The starting design was a 120-residue nanobody (VHH) for which no reliable position could be found on its target, the bacterial small ribosomal subunit protein bS6. Every structure and binding effect described here was predicted by computation, not measured.

Target sequence: MQNSSYEVVFIVKPDAAEETLKGILQKVRDTIGGLKGEVAGADEWGKRQFAYLIRNYQDGYYFLVTFSGAPSVPKEVERTLRLNENVLRYQTVRIIREKSAAATRESQEVKSV

Starting nanobody: QVQLQESGGGLVQAGGSLRLSCAASGSDISSYYMGWYRQAPGKEREQVAGINTDGNPYYADSVKGRFTISRDNDTVYLQMNSLKPEDTAVYYCAAKDLDPVDIFVIKRYWGQGTQVTVSS

This is the structural model for those sequences.
């Protein structure tokens, strides 16, 4: 059974301390590694203003983590994020891989898990 | 919409250096997450480096210590030192921005790519 590729976007409260931000990201990485998944990328976007209020916040810290693993990996990542009170929102999508000749379409075929 | 154009690729001998540039036009990229990706023949595209709006970088393990990403207002750079034949690939610049309506939709913009060939 082959591993799948996933992306998780999560958003953290704008008043979270730097130590809290680093801790959340590290726990996501540890959850992935602990289930024998592999982190392929970690985009720490920084603080970003929203087009709309989210729980009365006007901004928040955005993270994008790209990883691979068995289907249980994204489930445990989401559980970790769901339990953290500083996490405002999260969503995981599965990336459908294409052959290298069609690699430019990879970003267009993202699906939720 | 953002238009990205890579430059600086070429043929270089192993151990050499190249500096890639990615010029953006059409929109201000100061709020975008920027990155460099590469695709070797017969392989899937992989992230090589990324840089957020604060200038904090990310590197793949295969290039850490050899490659450096940096950014100006409208340009992103990739300094590639100690190049190896396995670095041979088409290198793509990418910009990622949030959809203003759906905060989980990430708009992705890609350049056309620039060839890097490292000969032994």
């Amino acid at each position: 059974m082959q591993n799948s590729s996933y992306e998780v976007v999560f958003i953290v409260k704008p008043d979270a301390a730097e130590e809290t931000l680093k801790g959340i990201l590290q726990k996501v990485r540890d959850t992935i590694g602990g289930l024998k998944g592999e982190v392929a990328g970690a985009d720490e976007w920084g603080k970003r203003q929203f087009a709309y209020l989210i729980r009365n916040y006007q901004d928040g810290y955005y993270f994008l983590v790209t990883f691979s693993g068995a289907p249980s990996v994204p489930k445990e990542v989401e559980r970790t994020l769901r339990l953290n009170e500083n996490v405002l929102r999260y969503q995981t999508v599965r990336i459908i891989r294409e052959k290298s000749a069609a690699a430019t379409r990879e970003s267009q075929e993202v699906k939720s898990v | 919409q953002v238009q990205l154009q890579e430059s600086g690729g070429g043929l270089v001998q192993a151990g050499g250096s190249l500096r890639l540039s990615c010029a953006a036009s059409g929109s201000d990229i100061s709020s975008y997450y920027m990155g460099w990706y590469r695709q070797a023949p017969g392989k899937e595209r992989e992230q090589v480096a990324g840089i957020n709006t604060d200038g904090n970088p990310y590197y793949a393990d295969s290039v850490k210590g050899r490659f450096t990403i940096s950014r100006d207002n409208d340009t992103v750079y990739l300094q590639m030192n100690s190049l190896k034949p396995e670095d041979t690939a088409v290198y793509y610049c990418a910009a990622k921005d949030l959809d203003p309506v759906d905060i989980f939709v990430i708009k992705r913009y890609w350049g056309q790519g620039t060839q890097v060939t490292v000969s032994s």

Residues are numbered sequentially along each chain, not by an antibody scheme. All substitutions were in the binder, and each candidate was made from the running best and compared with it.

## Candidate 1

Isoleucine in place of Thr53 (CDR2) and methionine in place of Leu98 (CDR3) improved predicted binding and were carried forward. A defined pose emerged, with Met98 against target Trp45, Arg48, Phe50 and Tyr62, while Ile53 only grazed the first two. Methionine plausibly suited this largely aromatic patch, although the substitutions were not tested separately.

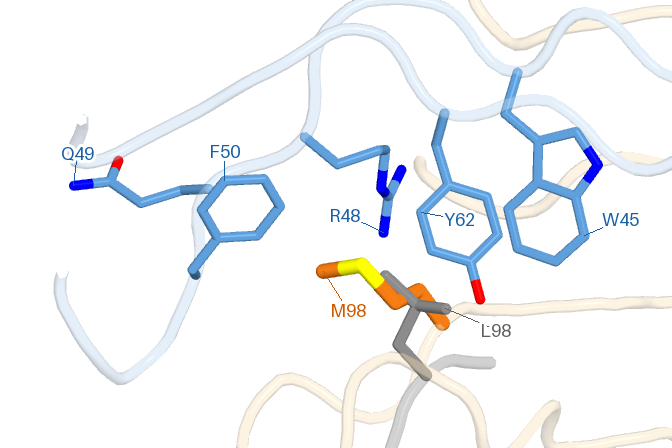
Methionine (orange) in place of Leu98 (gray), with target Trp45, Arg48, Phe50 and Tyr62 in blue. The close-ups each come from a single predicted structure, whose polar contacts are dashed; the text follows the consensus of the predictions, so the two can differ.

## Candidate 2

This candidate combined glutamate in place of Asp54 and lysine in place of Tyr58 (CDR2) with isoleucine in place of Met98 and valine in place of Ile106 (CDR3). Predicted affinity increased, making it the running best.

In a shifted pose, Glu54 reached target Gly46 and the Lys47 backbone, whereas Asp54 had lacked a steady partner. Lys58 exchanged tyrosine's packing for a hydrogen bond to the target's Ala42 backbone and a salt bridge with its Asp43. The backbones of Ile53 and Ile98 bonded to target Trp45 and Arg48, respectively, and Val106 kept contact with target Leu64. These polar gains may have outweighed contacts lost elsewhere, but no single substitution could be credited.

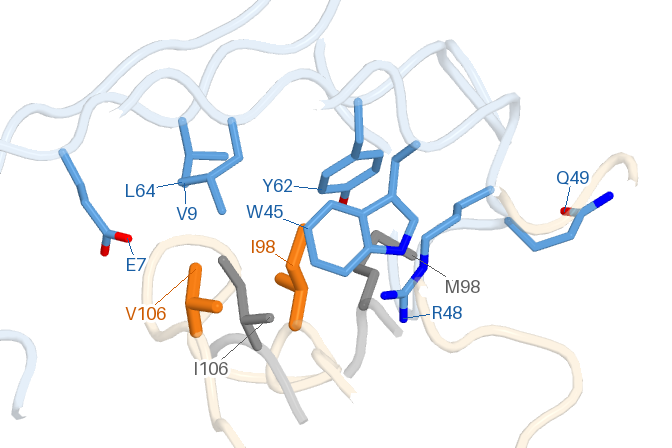
Isoleucine in place of Met98 and valine in place of Ile106, with target Trp45, Arg48, Tyr62 and Leu64.

## Candidate 3

With serine in place of Asn52 and phenylalanine in place of Ile53, both in CDR2, the modelled interface deteriorated sharply. Hydrogen bonds to the target backbone at Glu44, Trp45 and Lys47 disappeared, suggesting that the pair disturbed the loop's fit along this strand. Neither was kept.

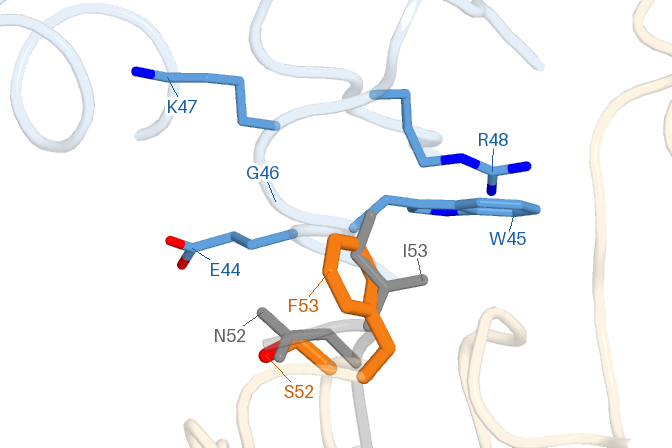
Serine in place of Asn52 and phenylalanine in place of Ile53, beside target Glu44 through Arg48.

## Candidate 4

Threonine in place of Ile53, a reversion, came out behind in the prediction. It preserved backbone pairing with target Trp45 and added a hydrogen bond there, but gave up packing against target Trp45, Gly46 and Arg48. The nonpolar contact was apparently worth more.

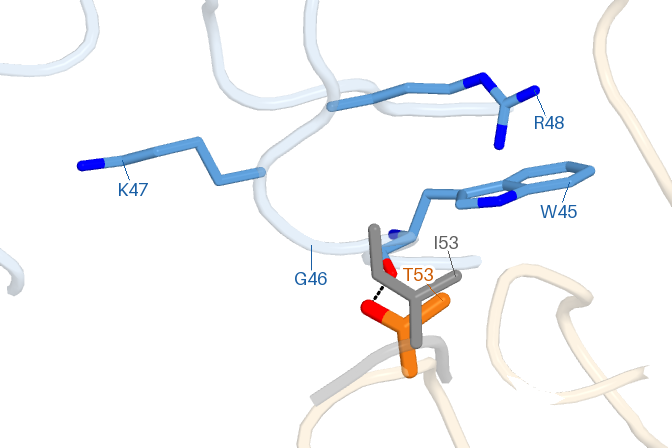
Threonine in place of Ile53, beside target Trp45 through Arg48.

## Candidate 5

Aspartate in place of Tyr32 (CDR1) greatly reduced predicted binding and left no dependable pose. Tyrosine had only brushed target Trp45, so its contacts did not explain the loss; it may have supported the loop's shape.

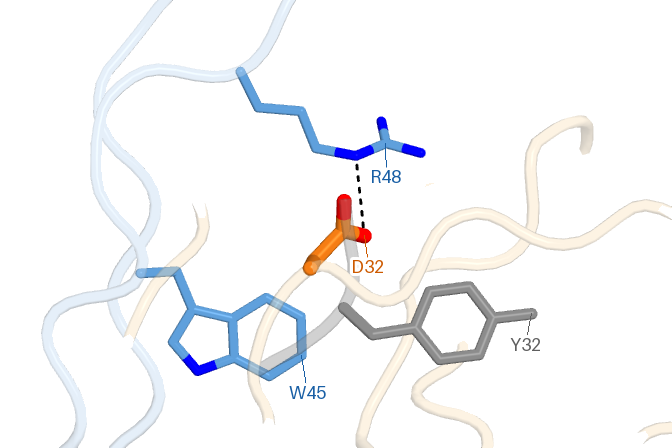
Aspartate in place of Tyr32, with target Trp45 and Arg48.

## Candidate 6

Serine in place of Tyr33 (CDR1) was strongly disfavored by the calculation. The ring had rested on target Asp43 and Trp45, and without it the binder could not be placed reliably. Serine was probably too small to cover that surface.

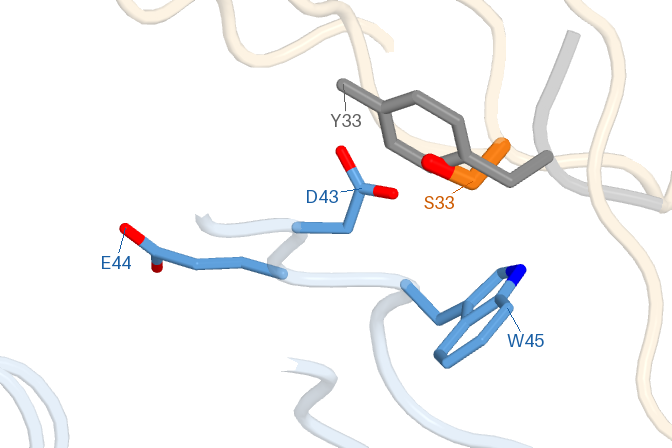
Serine in place of Tyr33, with target Asp43, Glu44 and Trp45.

## Candidate 7

Arginine in place of Ser31 (CDR1) left predicted binding essentially unchanged and was not adopted. Serine's backbone had bonded to target Trp45, whereas arginine brought a positive charge near target Arg48. Its flexibility may have softened the repulsion.

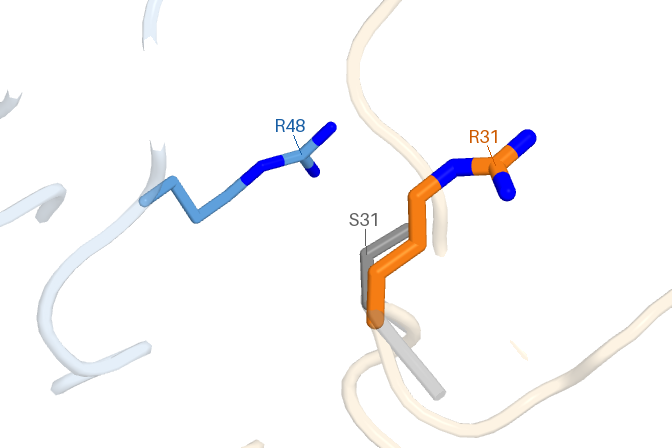
Arginine in place of Ser31, near target Arg48.

## Candidate 8

With valine in place of Ile53 and proline in place of Val101 (CDR3), predicted affinity decreased. Position 101 still only skimmed target Tyr52, while Val53 kept its backbone pairing but lost packing against target Trp45 and Arg48. The shorter side chain was a plausible cause, though proline could also have altered CDR3, which lost two contacts.

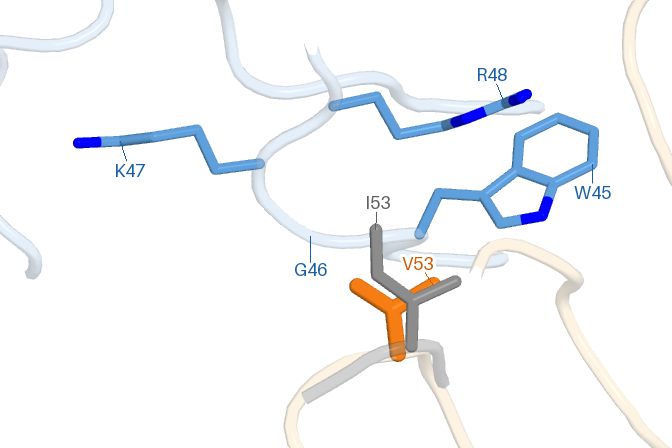
Valine in place of Ile53, beside target Trp45 through Arg48.

## Candidate 9

Leucine in place of Pro100 (CDR3) came out about level in the prediction and was not retained. A marginal contact with target Ala51 gave way to one with target Arg48, consistent with a peripheral position. Binder Ile98 lost its backbone bond to that arginine at no evident cost.

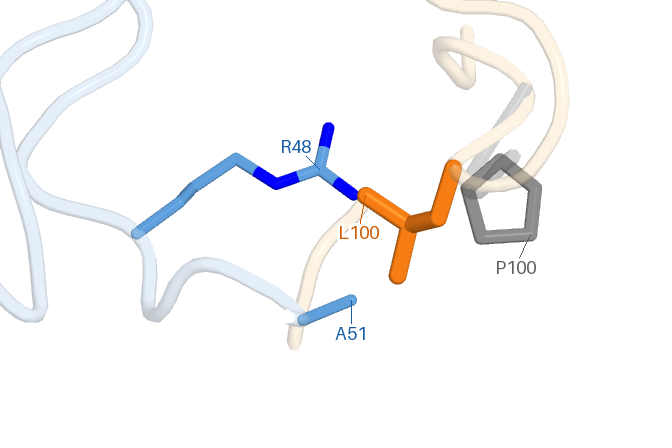
Leucine in place of Pro100, with target Arg48 and Ala51.

## Candidate 10

Glycine in place of Val101 improved the modelled interface and joined the running best. Valine had hardly met target Tyr52. After a shift in pose, the backbones of binder Gly101 and Asp102 bonded to target Arg89, while Ile98 and Phe104 settled against target Val9 and Ile11, respectively. Glycine's backbone freedom probably allowed CDR3 to rearrange.

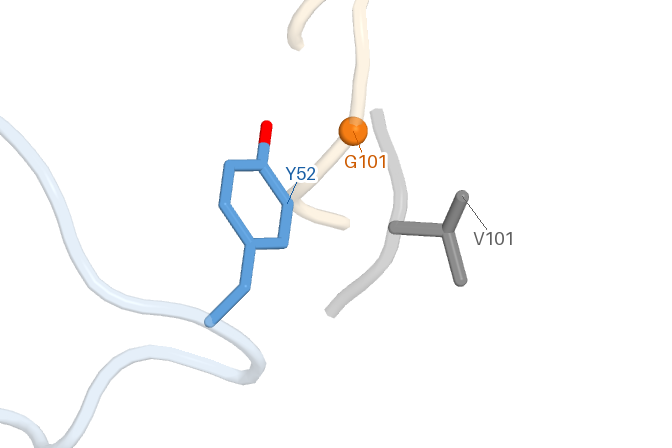
Glycine in place of Val101, near target Tyr52.

## Candidate 11

Arginine in place of Lys96 (CDR3) fell far behind in the prediction, with no trustworthy pose. Lysine had formed a salt bridge with target Asp43 while lying against target Trp45. Since the charge was conserved, the broader guanidinium group may not have fitted.

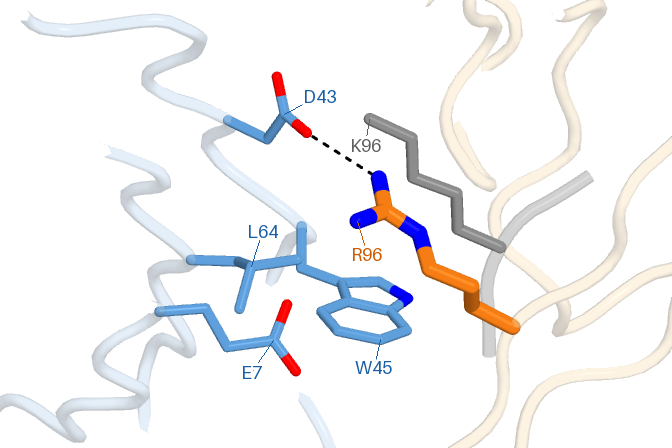
Arginine in place of Lys96, with target Glu7, Asp43, Trp45 and Leu64.

## Candidate 12

With serine in place of Ile103 (CDR3), predicted binding was about the same, and the running best stood. Isoleucine had made only glancing contacts. As the pose moved, Ser103 took over from binder Phe104 in bonding to target Gln91, and target Arg89 traded its bond with Gly101 for a salt bridge with Asp102. These exchanges apparently balanced.

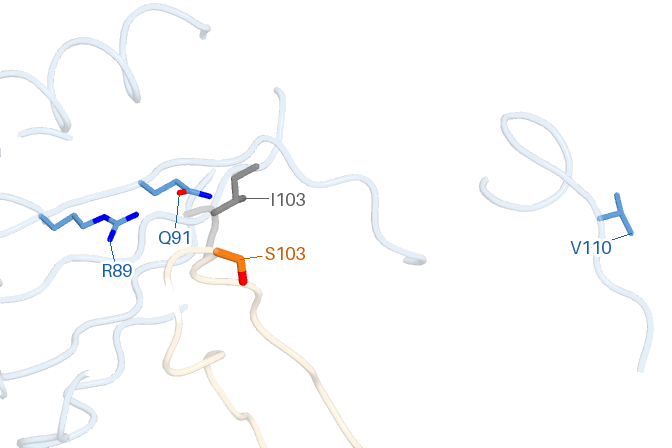
Serine in place of Ile103, with target Arg89 and Gln91.

## Candidate 13

Leucine in place of Lys96 caused a large decrease in predicted affinity. It lay against target Trp45 and Leu64 in an altered pose, but the salt bridge to target Asp43 was gone, as were contacts from all three CDRs. Hydrophobic packing seemed a poor replacement for lysine's combination of charge and slender shape.

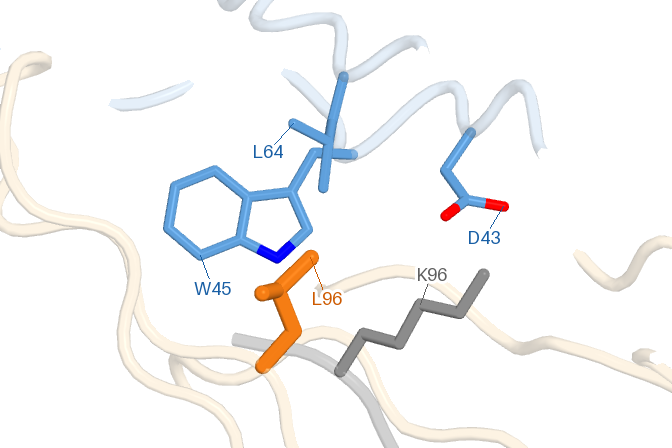
Leucine in place of Lys96, with target Asp43, Trp45 and Leu64.

## Candidate 14

Leucine in place of Tyr33 was favored by the calculation and carried forward. Like tyrosine, it covered target Asp43 and Trp45. The pose shifted, bringing binder framework residues Arg45 and Trp110 onto target Thr104, while Gly101 lost its bond to target Arg89. Together with the serine result, this suggested that position 33 needed nonpolar bulk but not a ring.

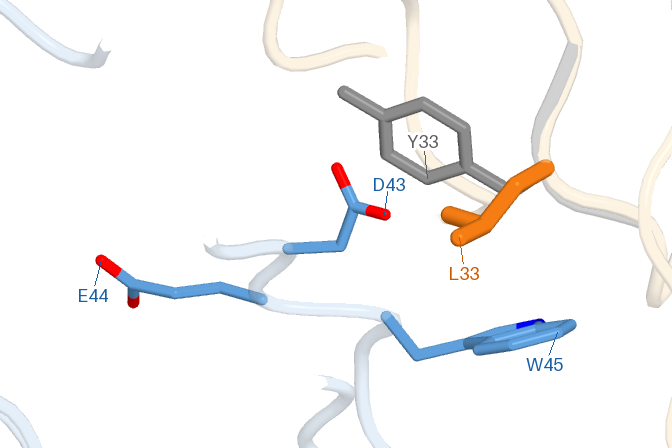
Leucine in place of Tyr33, with the old binder laid onto the new pose beside target Asp43, Glu44 and Trp45.

## Candidate 15

Tyrosine in place of Ile53 severely reduced predicted binding, and the pose became uncertain. Isoleucine had fitted against target Trp45, Gly46 and Arg48, where a large ring may have kept the two backbones from pairing.

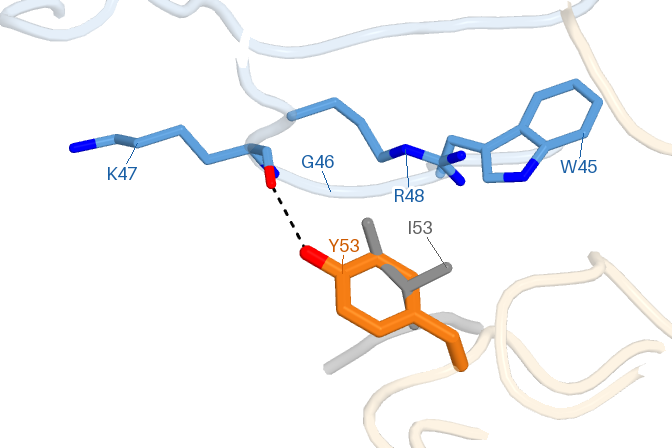
Tyrosine in place of Ile53, with target Trp45 through Arg48.

## Candidate 16

Serine in place of Asn52, this time alone, made the modelled interface much worse. The hydrogen bond to the target's Glu44 backbone and the packing on its Trp45 were lost, and the shifted framework left target Thr104. Serine presumably lacked asparagine's reach, which could also account for the outcome of candidate 3.

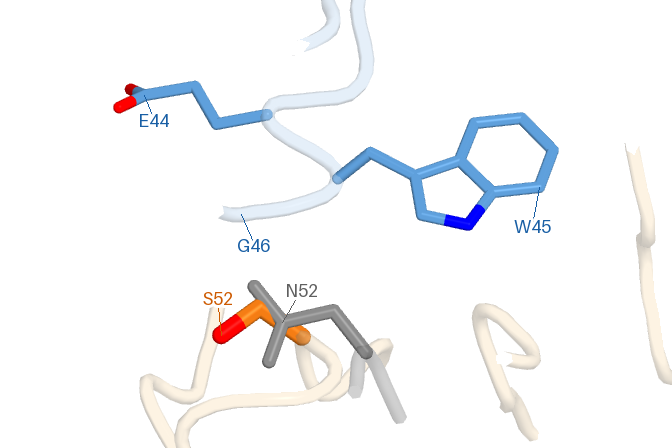
Serine in place of Asn52, with target Glu44, Trp45 and Gly46.

## Candidate 17

Leucine in place of Lys96, now alongside Leu33, came out behind in the prediction, though less steeply than before. Packing against target Trp45 survived, but the salt bridge to target Asp43 and the framework contacts with target Thr104 did not. This again pointed to the value of lysine's charge.

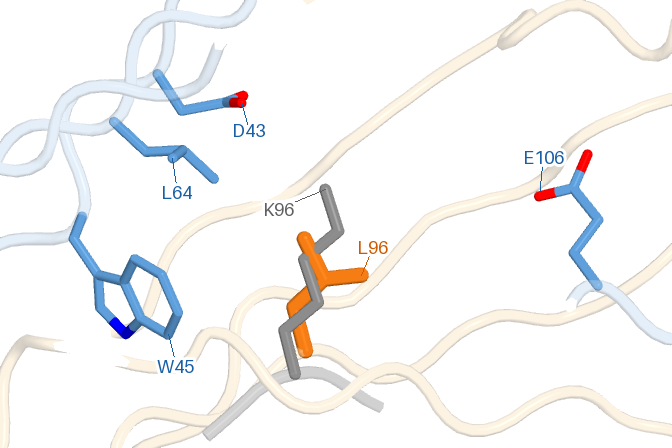
Leucine in place of Lys96, with target Asp43, Trp45, Leu64 and Glu106.

## The resulting design

Candidate 14 was the overall best, far ahead of the start in the prediction and with a confidently modelled interface. It carried Leu33, Ile53, Glu54, Lys58, Ile98, Gly101 and Val106.

Final sequence: QVQLQESGGGLVQAGGSLRLSCAASGSDISSYLMGWYRQAPGKEREQVAGINIEGNPKYADSVKGRFTISRDNDTVYLQMNSLKPEDTAVYYCAAKDIDPGDIFVVKRYWGQGTQVTVSS

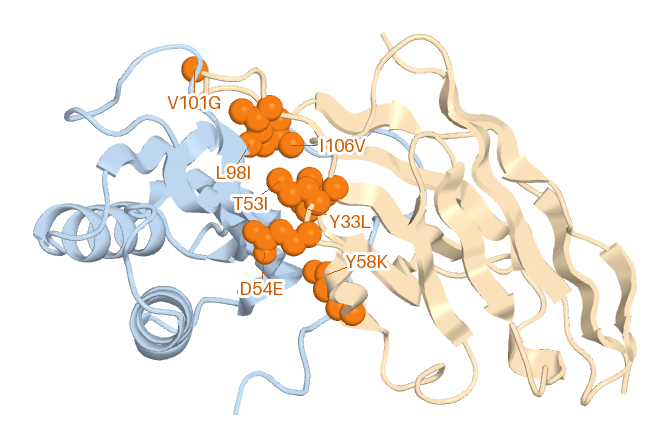
The whole final complex, with the target pale blue, the binder pale orange and side chains that differ from the start as orange spheres.

The predictions favored a binder that followed the target strand from Ala42 to Arg48, bonding to its backbone and surrounding its Trp45. The best-supported binder choices were leucine at 33, asparagine at 52, isoleucine at 53 and lysine at 96. Glu54, Lys58 and the aliphatic Ile98 and Val106 also lined the interface, but were tested only as a group. Charges were complementary, with Lys58 and Lys96 meeting target Asp43, Asp97 meeting target Arg48, and Arg108 meeting target Glu7. Glycine was preferred at 101, probably for its flexibility.

The calculations disfavored serine at binder positions 33 and 52, aspartate at 32, the smaller or aromatic residues tried at 53, and either arginine or leucine at 96. Positions 31, 100 and 103 each tolerated the one substitution tried, without predicted gain.